Q: The target is the flagellar protein FlgN from Enterococcus.

Target sequence: MDDKLQAKKTYYQKFLGYTEQQILELSTSIADQQKLLVKPENNEFEQKILVKKLASDKRKMQSFLNGEGLLRSILQQLDNIHTTIANQDQNNSLWNRFFRSSSNELANHQKLLHTYELLFEEIMKGLYSDTQKASPYKKLVPKERYR

Starting minibinder sequence: HIEASEETIDELAGILAGHVAPLAEKVRAGESTPEEEAEMKKTLSRMAKKYSPRSAVRAFVRVQDYPDLTAGDFQAVADAFVPLMLEVENEEEA

Structure prediction before any mutation:
Amino acid sequence: MDDKLQAKKTYYQKFLGYTEQQILELSTSIADQQKLLVKPENNEFEQKILVKKLASDKRKMQSFLNGEGLLRSILQQLDNIHTTIANQDQNNSLWNRFFRSSSNELANHQKLLHTYELLFEEIMKGLYSDTQKASPYKKLVPKERYR
Amino acid sequence: HIEASEETIDELAGILAGHVAPLAEKVRAGESTPEEEAEMKKTLSRMAKKYSPRSAVRAFVRVQDYPDLTAGDFQAVADAFVPLMLEVENEEEA
């Protein structure tokens, strides 16, 4: 249904927006820490703290970049599904023989979507947890899959 | 399917990071030989047939612990493995 498809799109777009904001904030923090790291007045203890924080922020940014890629794959599959449905509607309300191949295409996109969602769900538990400010993870309804 | 132990998850992540990721990046870039693509698919198919989807996902998450991999490498592995997981599941449901 278009309403369910749109609801999923909105859901994952929120995660994408959160992810992009986190990447931006981490990029800024990393740049600022790199400037602090080169200051000659730092003692050796301050230098070690900055190096450790910088490494931690870079690792976290890499994790958000990985999550962003999965989110874009999910959104791409949702767009593929929407386009496939729109093409079926344009061609006729009645099915005919030359249109049947599009039905298999829809099922494939839905299955690809489901598999990317499983991967993202596992990443979400570790990356988008409620320990992160403004994370949409806390608003998620528990996923129910029968398998 | 077999649920993988923590030791097996570590081994699978190592295979994904060390063996599969370079092949998957070549395939995504259109720079792979047919032999390289076949080796990638063979490795991923064996993993998808033997281990549960949850174990495979846990191994993917563990790949993030490998500092030499880029986000592009991670995505290339995911894009190669996701369709193969689907193909294995479809064959098992037949």

A: Every structure and every effect on binding here is a computed prediction, with nothing measured.

Q: Is V61K, in the binder's third helix, expected to raise or lower binding relative to the starting design?

A: Neither; binding is likely about the same, so the start remains the baseline. The binder's Val61 rests against the target's Glu122 and Ile123, while lysine keeps only the Ile123 contact. Although it brings a positive charge near a glutamate, no salt bridge appears.

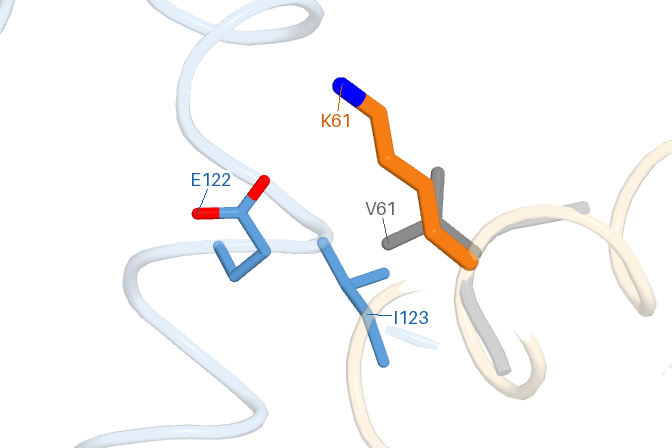
V61K beside target Glu122 and Ile123, with the old side chain in gray, the new one in orange and target residues in blue. Throughout, dashed lines are the polar contacts of just the one model drawn; the text goes by what most predictions agree on, which may be fewer bonds.

Q: Can Q75L, in the fourth helix, be regarded as beneficial?

A: No, it is predicted to be highly detrimental and is dropped. The binder's Gln75 lies against target Gly69 and hydrogen bonds to Ser73 and the backbone of Leu70. With leucine, the binder has no reliable placement on the target. Leucine is similar in size, but its side chain cannot form hydrogen bonds, which probably accounts for the loss.

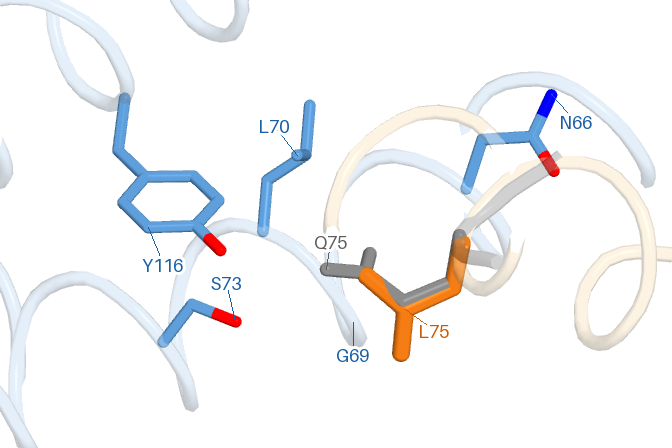
Q75L with target Gly69, Leu70 and Ser73.

Q: Is F74I, one position earlier, a gain or a loss for binding?

A: A predicted loss, so Phe74 stays. Its ring sits against the target's Asn66, Leu70 and Ile123, spanning two helical stretches. The isoleucine variant has an uncertain binding mode. Isoleucine is hydrophobic too, but may be too short to cover that span.

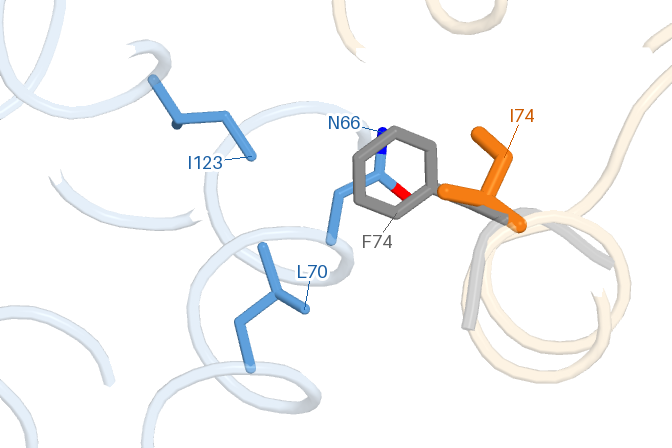
F74I with target Asn66, Leu70 and Ile123.

Q: Is A71P an upgrade?

A: Yes, a predicted upgrade, and it enters the baseline. Early in the binder's fourth helix, proline touches target Leu65 just as alanine does, while farther along, binder Leu86 gains a contact with target Asn108. Proline restricts the backbone and often suits the beginning of a helix, so it may help set this helix against the target.

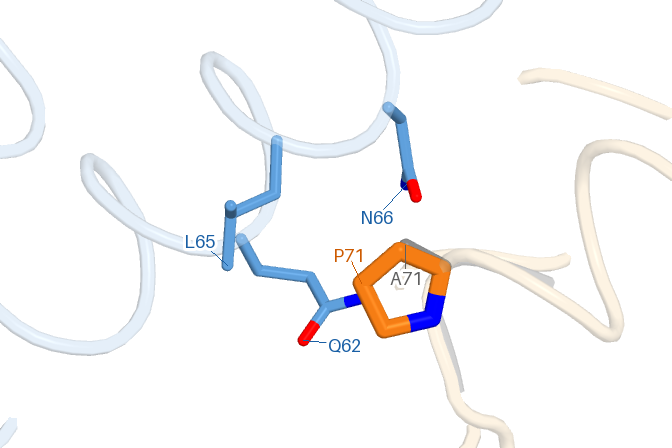
A71P with target Gln62, Leu65 and Asn66.

Q: Does A78F damage the interface?

A: Yes, binding is expected to suffer badly, and the mutation is discarded. Ala78, in the binder's fourth helix, only grazes the target's Leu70, Tyr116 and Leu119. With phenylalanine, no dependable complex emerges. Whatever room lies between those residues is probably too small for a rigid ring.

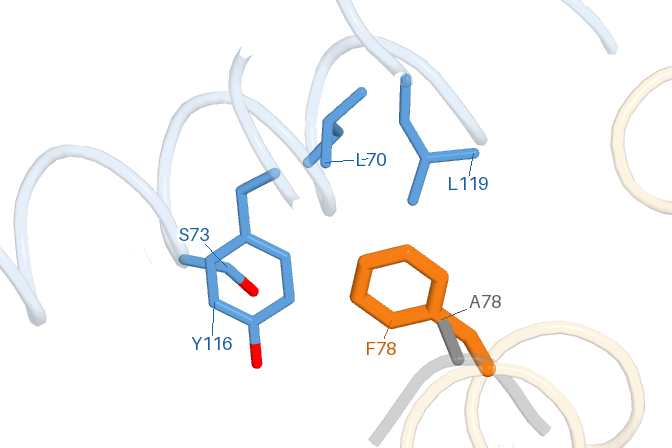
A78F with target Leu70, Ser73, Tyr116 and Leu119.

Q: Would A78I be expected to raise or lower binding?

A: Neither; it likely changes little, and Ala78 stays. Isoleucine makes fuller contact with target Leu70 and Tyr116, but the binder's Phe74 loses its own contact with Leu70. The new packing may simply displace existing packing, leaving no net benefit.

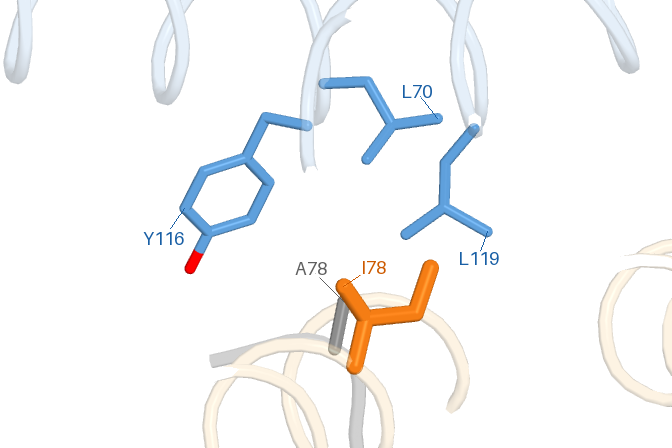
A78I with target Leu70, Tyr116 and Leu119.

Q: Can V82A be considered beneficial for engaging the target?

A: Yes, it is predicted to be beneficial, and it joins A71P in the baseline. Val82, on the binder's fourth helix, meets target Leu112, Thr115 and Tyr116; alanine retains Thr115 and Tyr116. A lost contact does not explain an improvement, but alanine favors helices more than valine does, and its small size may let this one seat more comfortably.

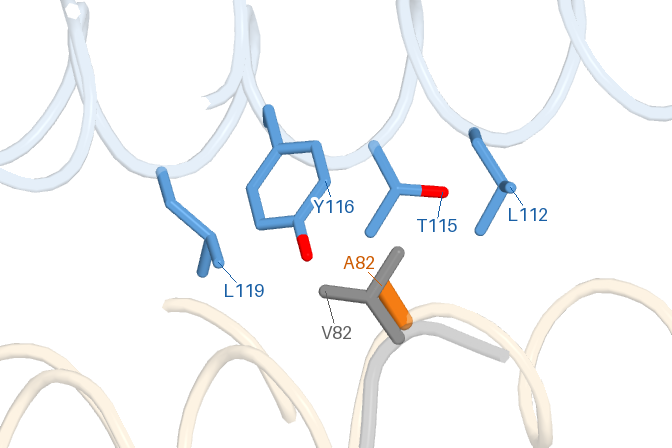
V82A with target Leu112, Thr115, Tyr116 and Leu119.

Q: At that same position, is A82Q a gain or a loss?

A: A large predicted loss, so alanine is retained. Its methyl group fits against target Thr115 and Tyr116, whereas the glutamine variant cannot be placed with confidence. A long polar side chain probably crowds this spot, consistent with alanine also outranking valine.

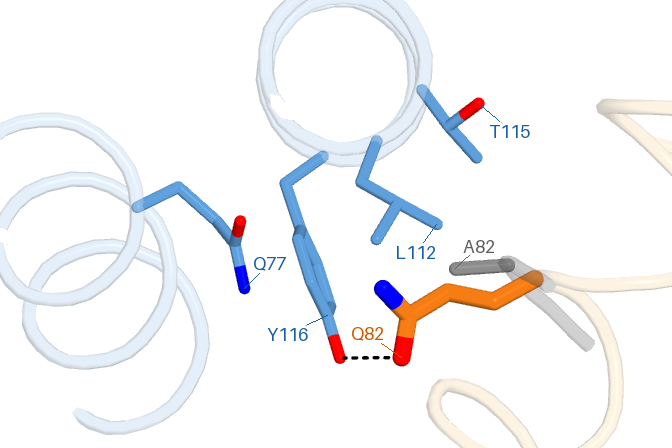
A82Q with target Gln77, Leu112, Thr115 and Tyr116.

Q: Is L69T, in the loop between the third and fourth helices, an upgrade?

A: No, the prediction is more of a sidegrade, and the baseline stands. Binder Leu69 only brushes target Gln62. With threonine there, a backbone hydrogen bond to Gln62 forms, and binder Gln64 picks up a contact with target Ser63. These additions bring no evident advantage.

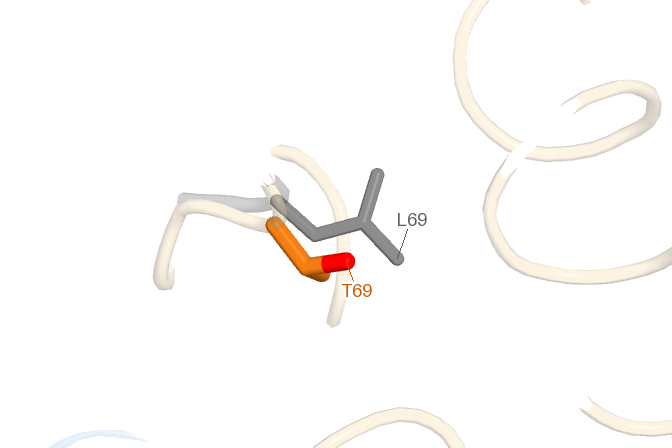
L69T on the binder, with no target residue near enough to be drawn.

Q: Does F74V harm the interface?

A: Yes, predicted binding suffers, and Phe74 is kept. Valine still touches target Asn66 but misses Leu70 and Ile123, which the ring reaches. The binder's Phe60 gains contact with Ile123, apparently without making up the difference. As with isoleucine, a smaller hydrophobic group seems to lack the necessary reach.

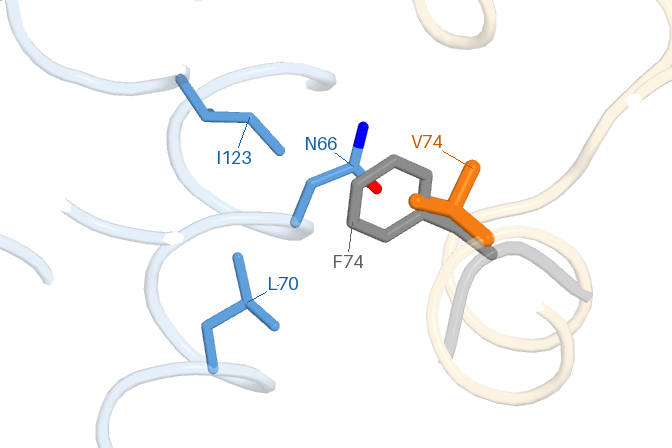
F74V with target Asn66, Leu70 and Ile123.

Q: Relative to the baseline, should F81I raise or lower binding?

A: Neither; expected binding is about level, and the mutation is not carried forward. In this comparison, neither side chain holds a consistent target contact from its place in the fourth helix. Binder Pro83 loses its contact with target Leu112, at no apparent cost.

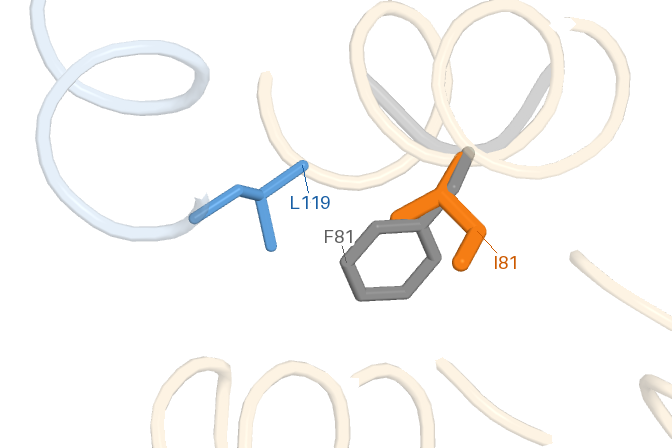
F81I with target Leu119.

Q: Can Q75S be counted as beneficial?

A: No, it is computed to be severely detrimental, so Gln75 remains. The serine variant has no trustworthy bound arrangement. Serine can hydrogen bond, but is probably too short to reach target Ser73 and the Leu70 backbone as glutamine does. Together with Q75L, this suggests that the position needs both length and polarity.

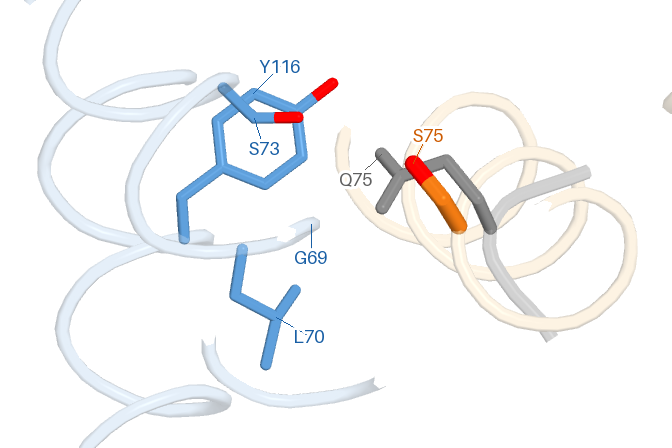
Q75S with target Gly69, Leu70, Ser73 and Tyr116.

Q: Does F74D come out as a gain or a loss?

A: A heavy loss in predicted binding, and it is set aside. The ring that covers target Asn66, Leu70 and Ile123 is gone, and the binder's position becomes uncertain. Aspartate is short and charged, and burying it beside leucine and isoleucine would likely strip away its water with little in return.

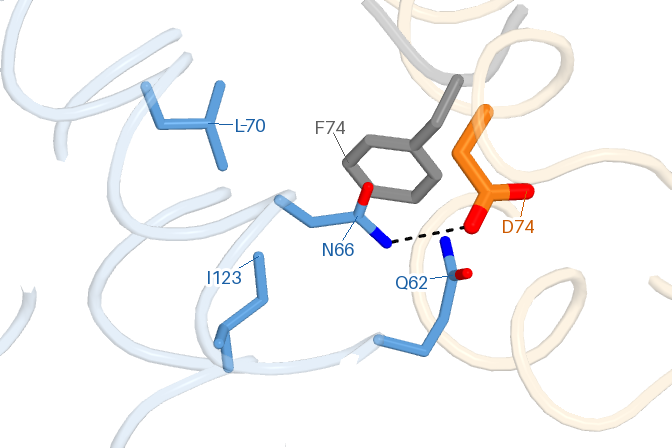
F74D with target Gln62, Asn66, Leu70 and Ile123.

Q: Is F74Q an upgrade?

A: No, a steep predicted downgrade, leaving the baseline unchanged. Glutamine is neutral and longer than aspartate, yet it also yields no convincing complex. Both polar replacements fare worse against their baselines than isoleucine or valine, suggesting that target Leu70 and Ile123 need hydrophobic cover, best supplied here by phenylalanine.

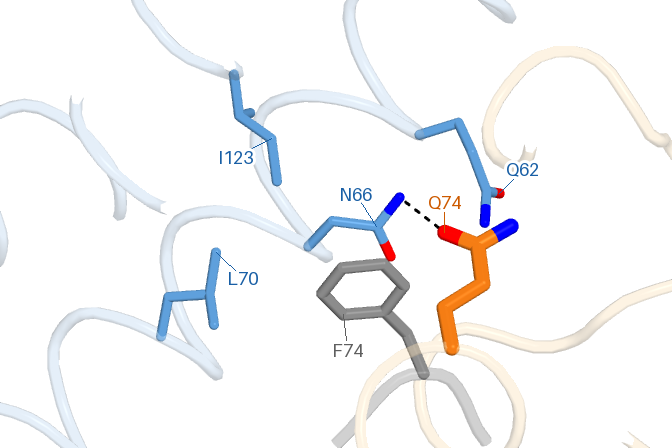
F74Q with target Gln62, Asn66, Leu70 and Ile123.

Q: Does F60V, in the third helix, damage the interface?

A: No, binding is predicted to benefit greatly, and the baseline becomes F60V/A71P/V82A. Valine keeps the contact that phenylalanine makes with target Leu119, and the gains appear among its neighbors. Binder Arg58 now lies against target Glu122 and forms a salt bridge with it, and binder Val61 also reaches Leu119. The bulky ring may hold the third helix slightly away, while valine lets it settle.

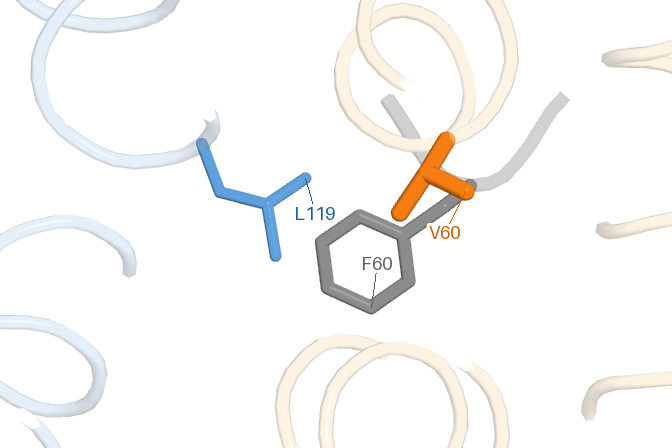
F60V with target Leu119.

Q: On this new baseline, is V61K expected to raise or lower binding?

A: Lower it, most likely by a lot, so Val61 stays. Valine here touches target Leu119, Glu122 and Ile123, and lysine gives up Leu119. The binder also loses the Arg58 salt bridge to target Glu122, the Gln64 backbone hydrogen bond to target Gln62 and the Leu86 contact with target Leu112, although its Leu69 gains a backbone hydrogen bond to Gln62.

The same mutation is neutral in the starting design, where neither the salt bridge nor Val61's contact with Leu119 exists. A better-seated helix probably has more to lose, so tolerance in one background need not carry over to another.

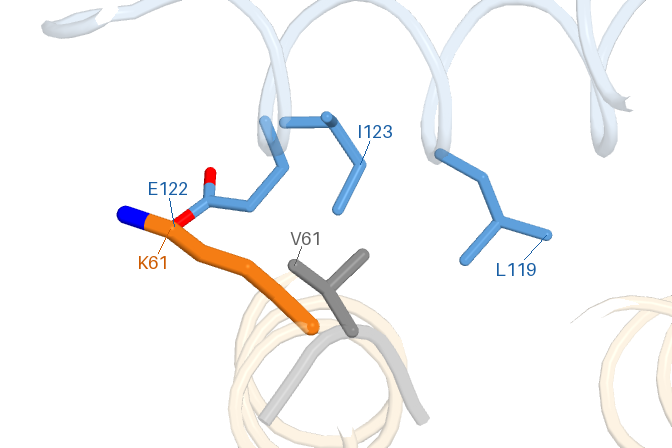
V61K with target Leu119, Glu122 and Ile123.

Q: Can L69R be regarded as beneficial?

A: No, it is predicted to be inconsequential and is not kept. Like leucine, arginine in this binder loop only skims target Gln62, and it adds a faint touch on target Leu140. Binder Gly14 gains a backbone hydrogen bond to target Tyr146, and binder His19 leans on that same tyrosine, while binder Met85 loses target Thr115. Neither replacement for Leu69 suggests that much depends on this side chain.

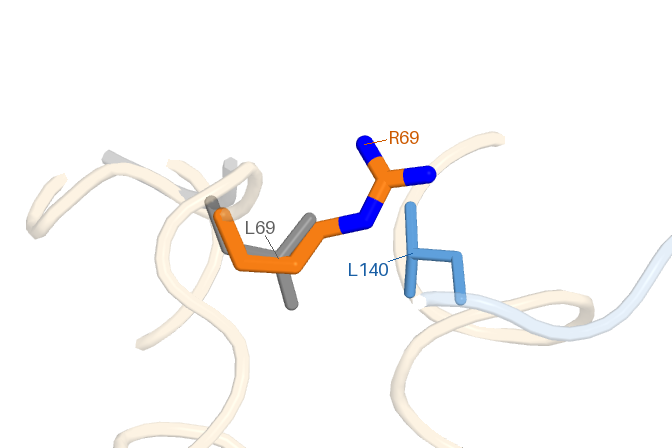
L69R with target Leu140, the old binder laid onto the new pose.

Q: Is L86V, farther along the fourth helix, a gain or a loss?

A: Seemingly neither; the prediction is a wash, and Leu86 stays. Valine contacts the same target residues, Asn108, Lys111 and Leu112, and binder Glu89 gains a contact with Lys111. Either aliphatic side chain appears adequate for this patch.

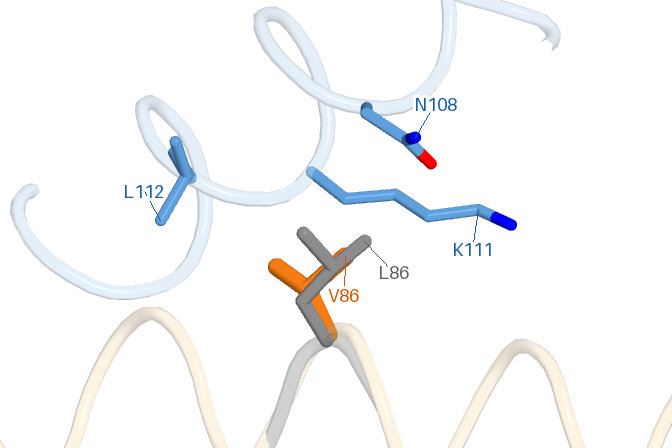
L86V with target Asn108, Lys111 and Leu112.

Q: Which design ranks best overall?

A: The F60V/A71P/V82A variant, whose predicted binding is far better than that of the start and whose interface is modelled with confidence.

Its sequence: HIEASEETIDELAGILAGHVAPLAEKVRAGESTPEEEAEMKKTLSRMAKKYSPRSAVRAVVRVQDYPDLTPGDFQAVADAFAPLMLEVENEEEA

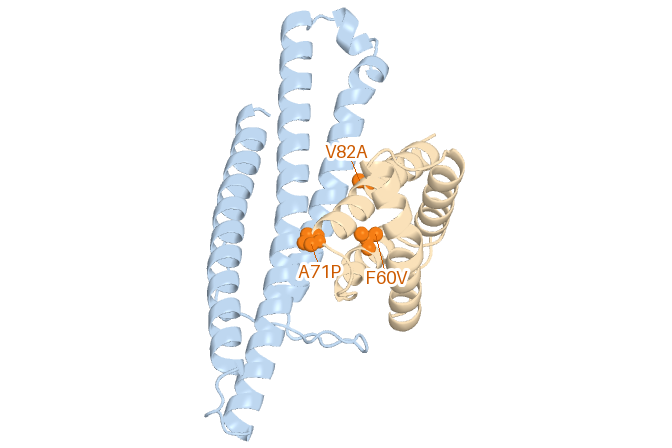
The whole final complex, with the target in pale blue, the binder in pale orange and the side chains changed by F60V/A71P/V82A as orange spheres.

Q: What does this target want from a binder?

A: The predictions favor two binder helices, the third and fourth, fitted closely against the target's helices. On the fourth, they favor a large hydrophobic ring at position 74, covering target Asn66, Leu70 and Ile123, and glutamine at 75, hydrogen bonding to target Ser73 and the Leu70 backbone. Proline is preferred at binder position 71, beside target Leu65, and alanine at 82, against target Thr115 and Tyr116.

On the third helix, they favor compact hydrophobic residues: Val60 on target Leu119, and Val61 on target Leu119, Glu122 and Ile123. That arrangement comes with a salt bridge from binder Arg58 to target Glu122. Other modelled polar links join binder Gln64 to target Asn66, binder Asp79 to target Tyr116, and binder Asn90 and Glu93 to target Lys111, though no trial tests these residues directly. Binder positions 69, 81 and 86 tolerate the replacements tried.

The predictions argue against smaller or polar residues at 74, leucine or serine at 75, phenylalanine at 60 or 78, glutamine at 82, and lysine at 61 in the best design. Added contacts alone do not reliably help, and at positions 60 and 82 the favored side chain is the smallest one tried.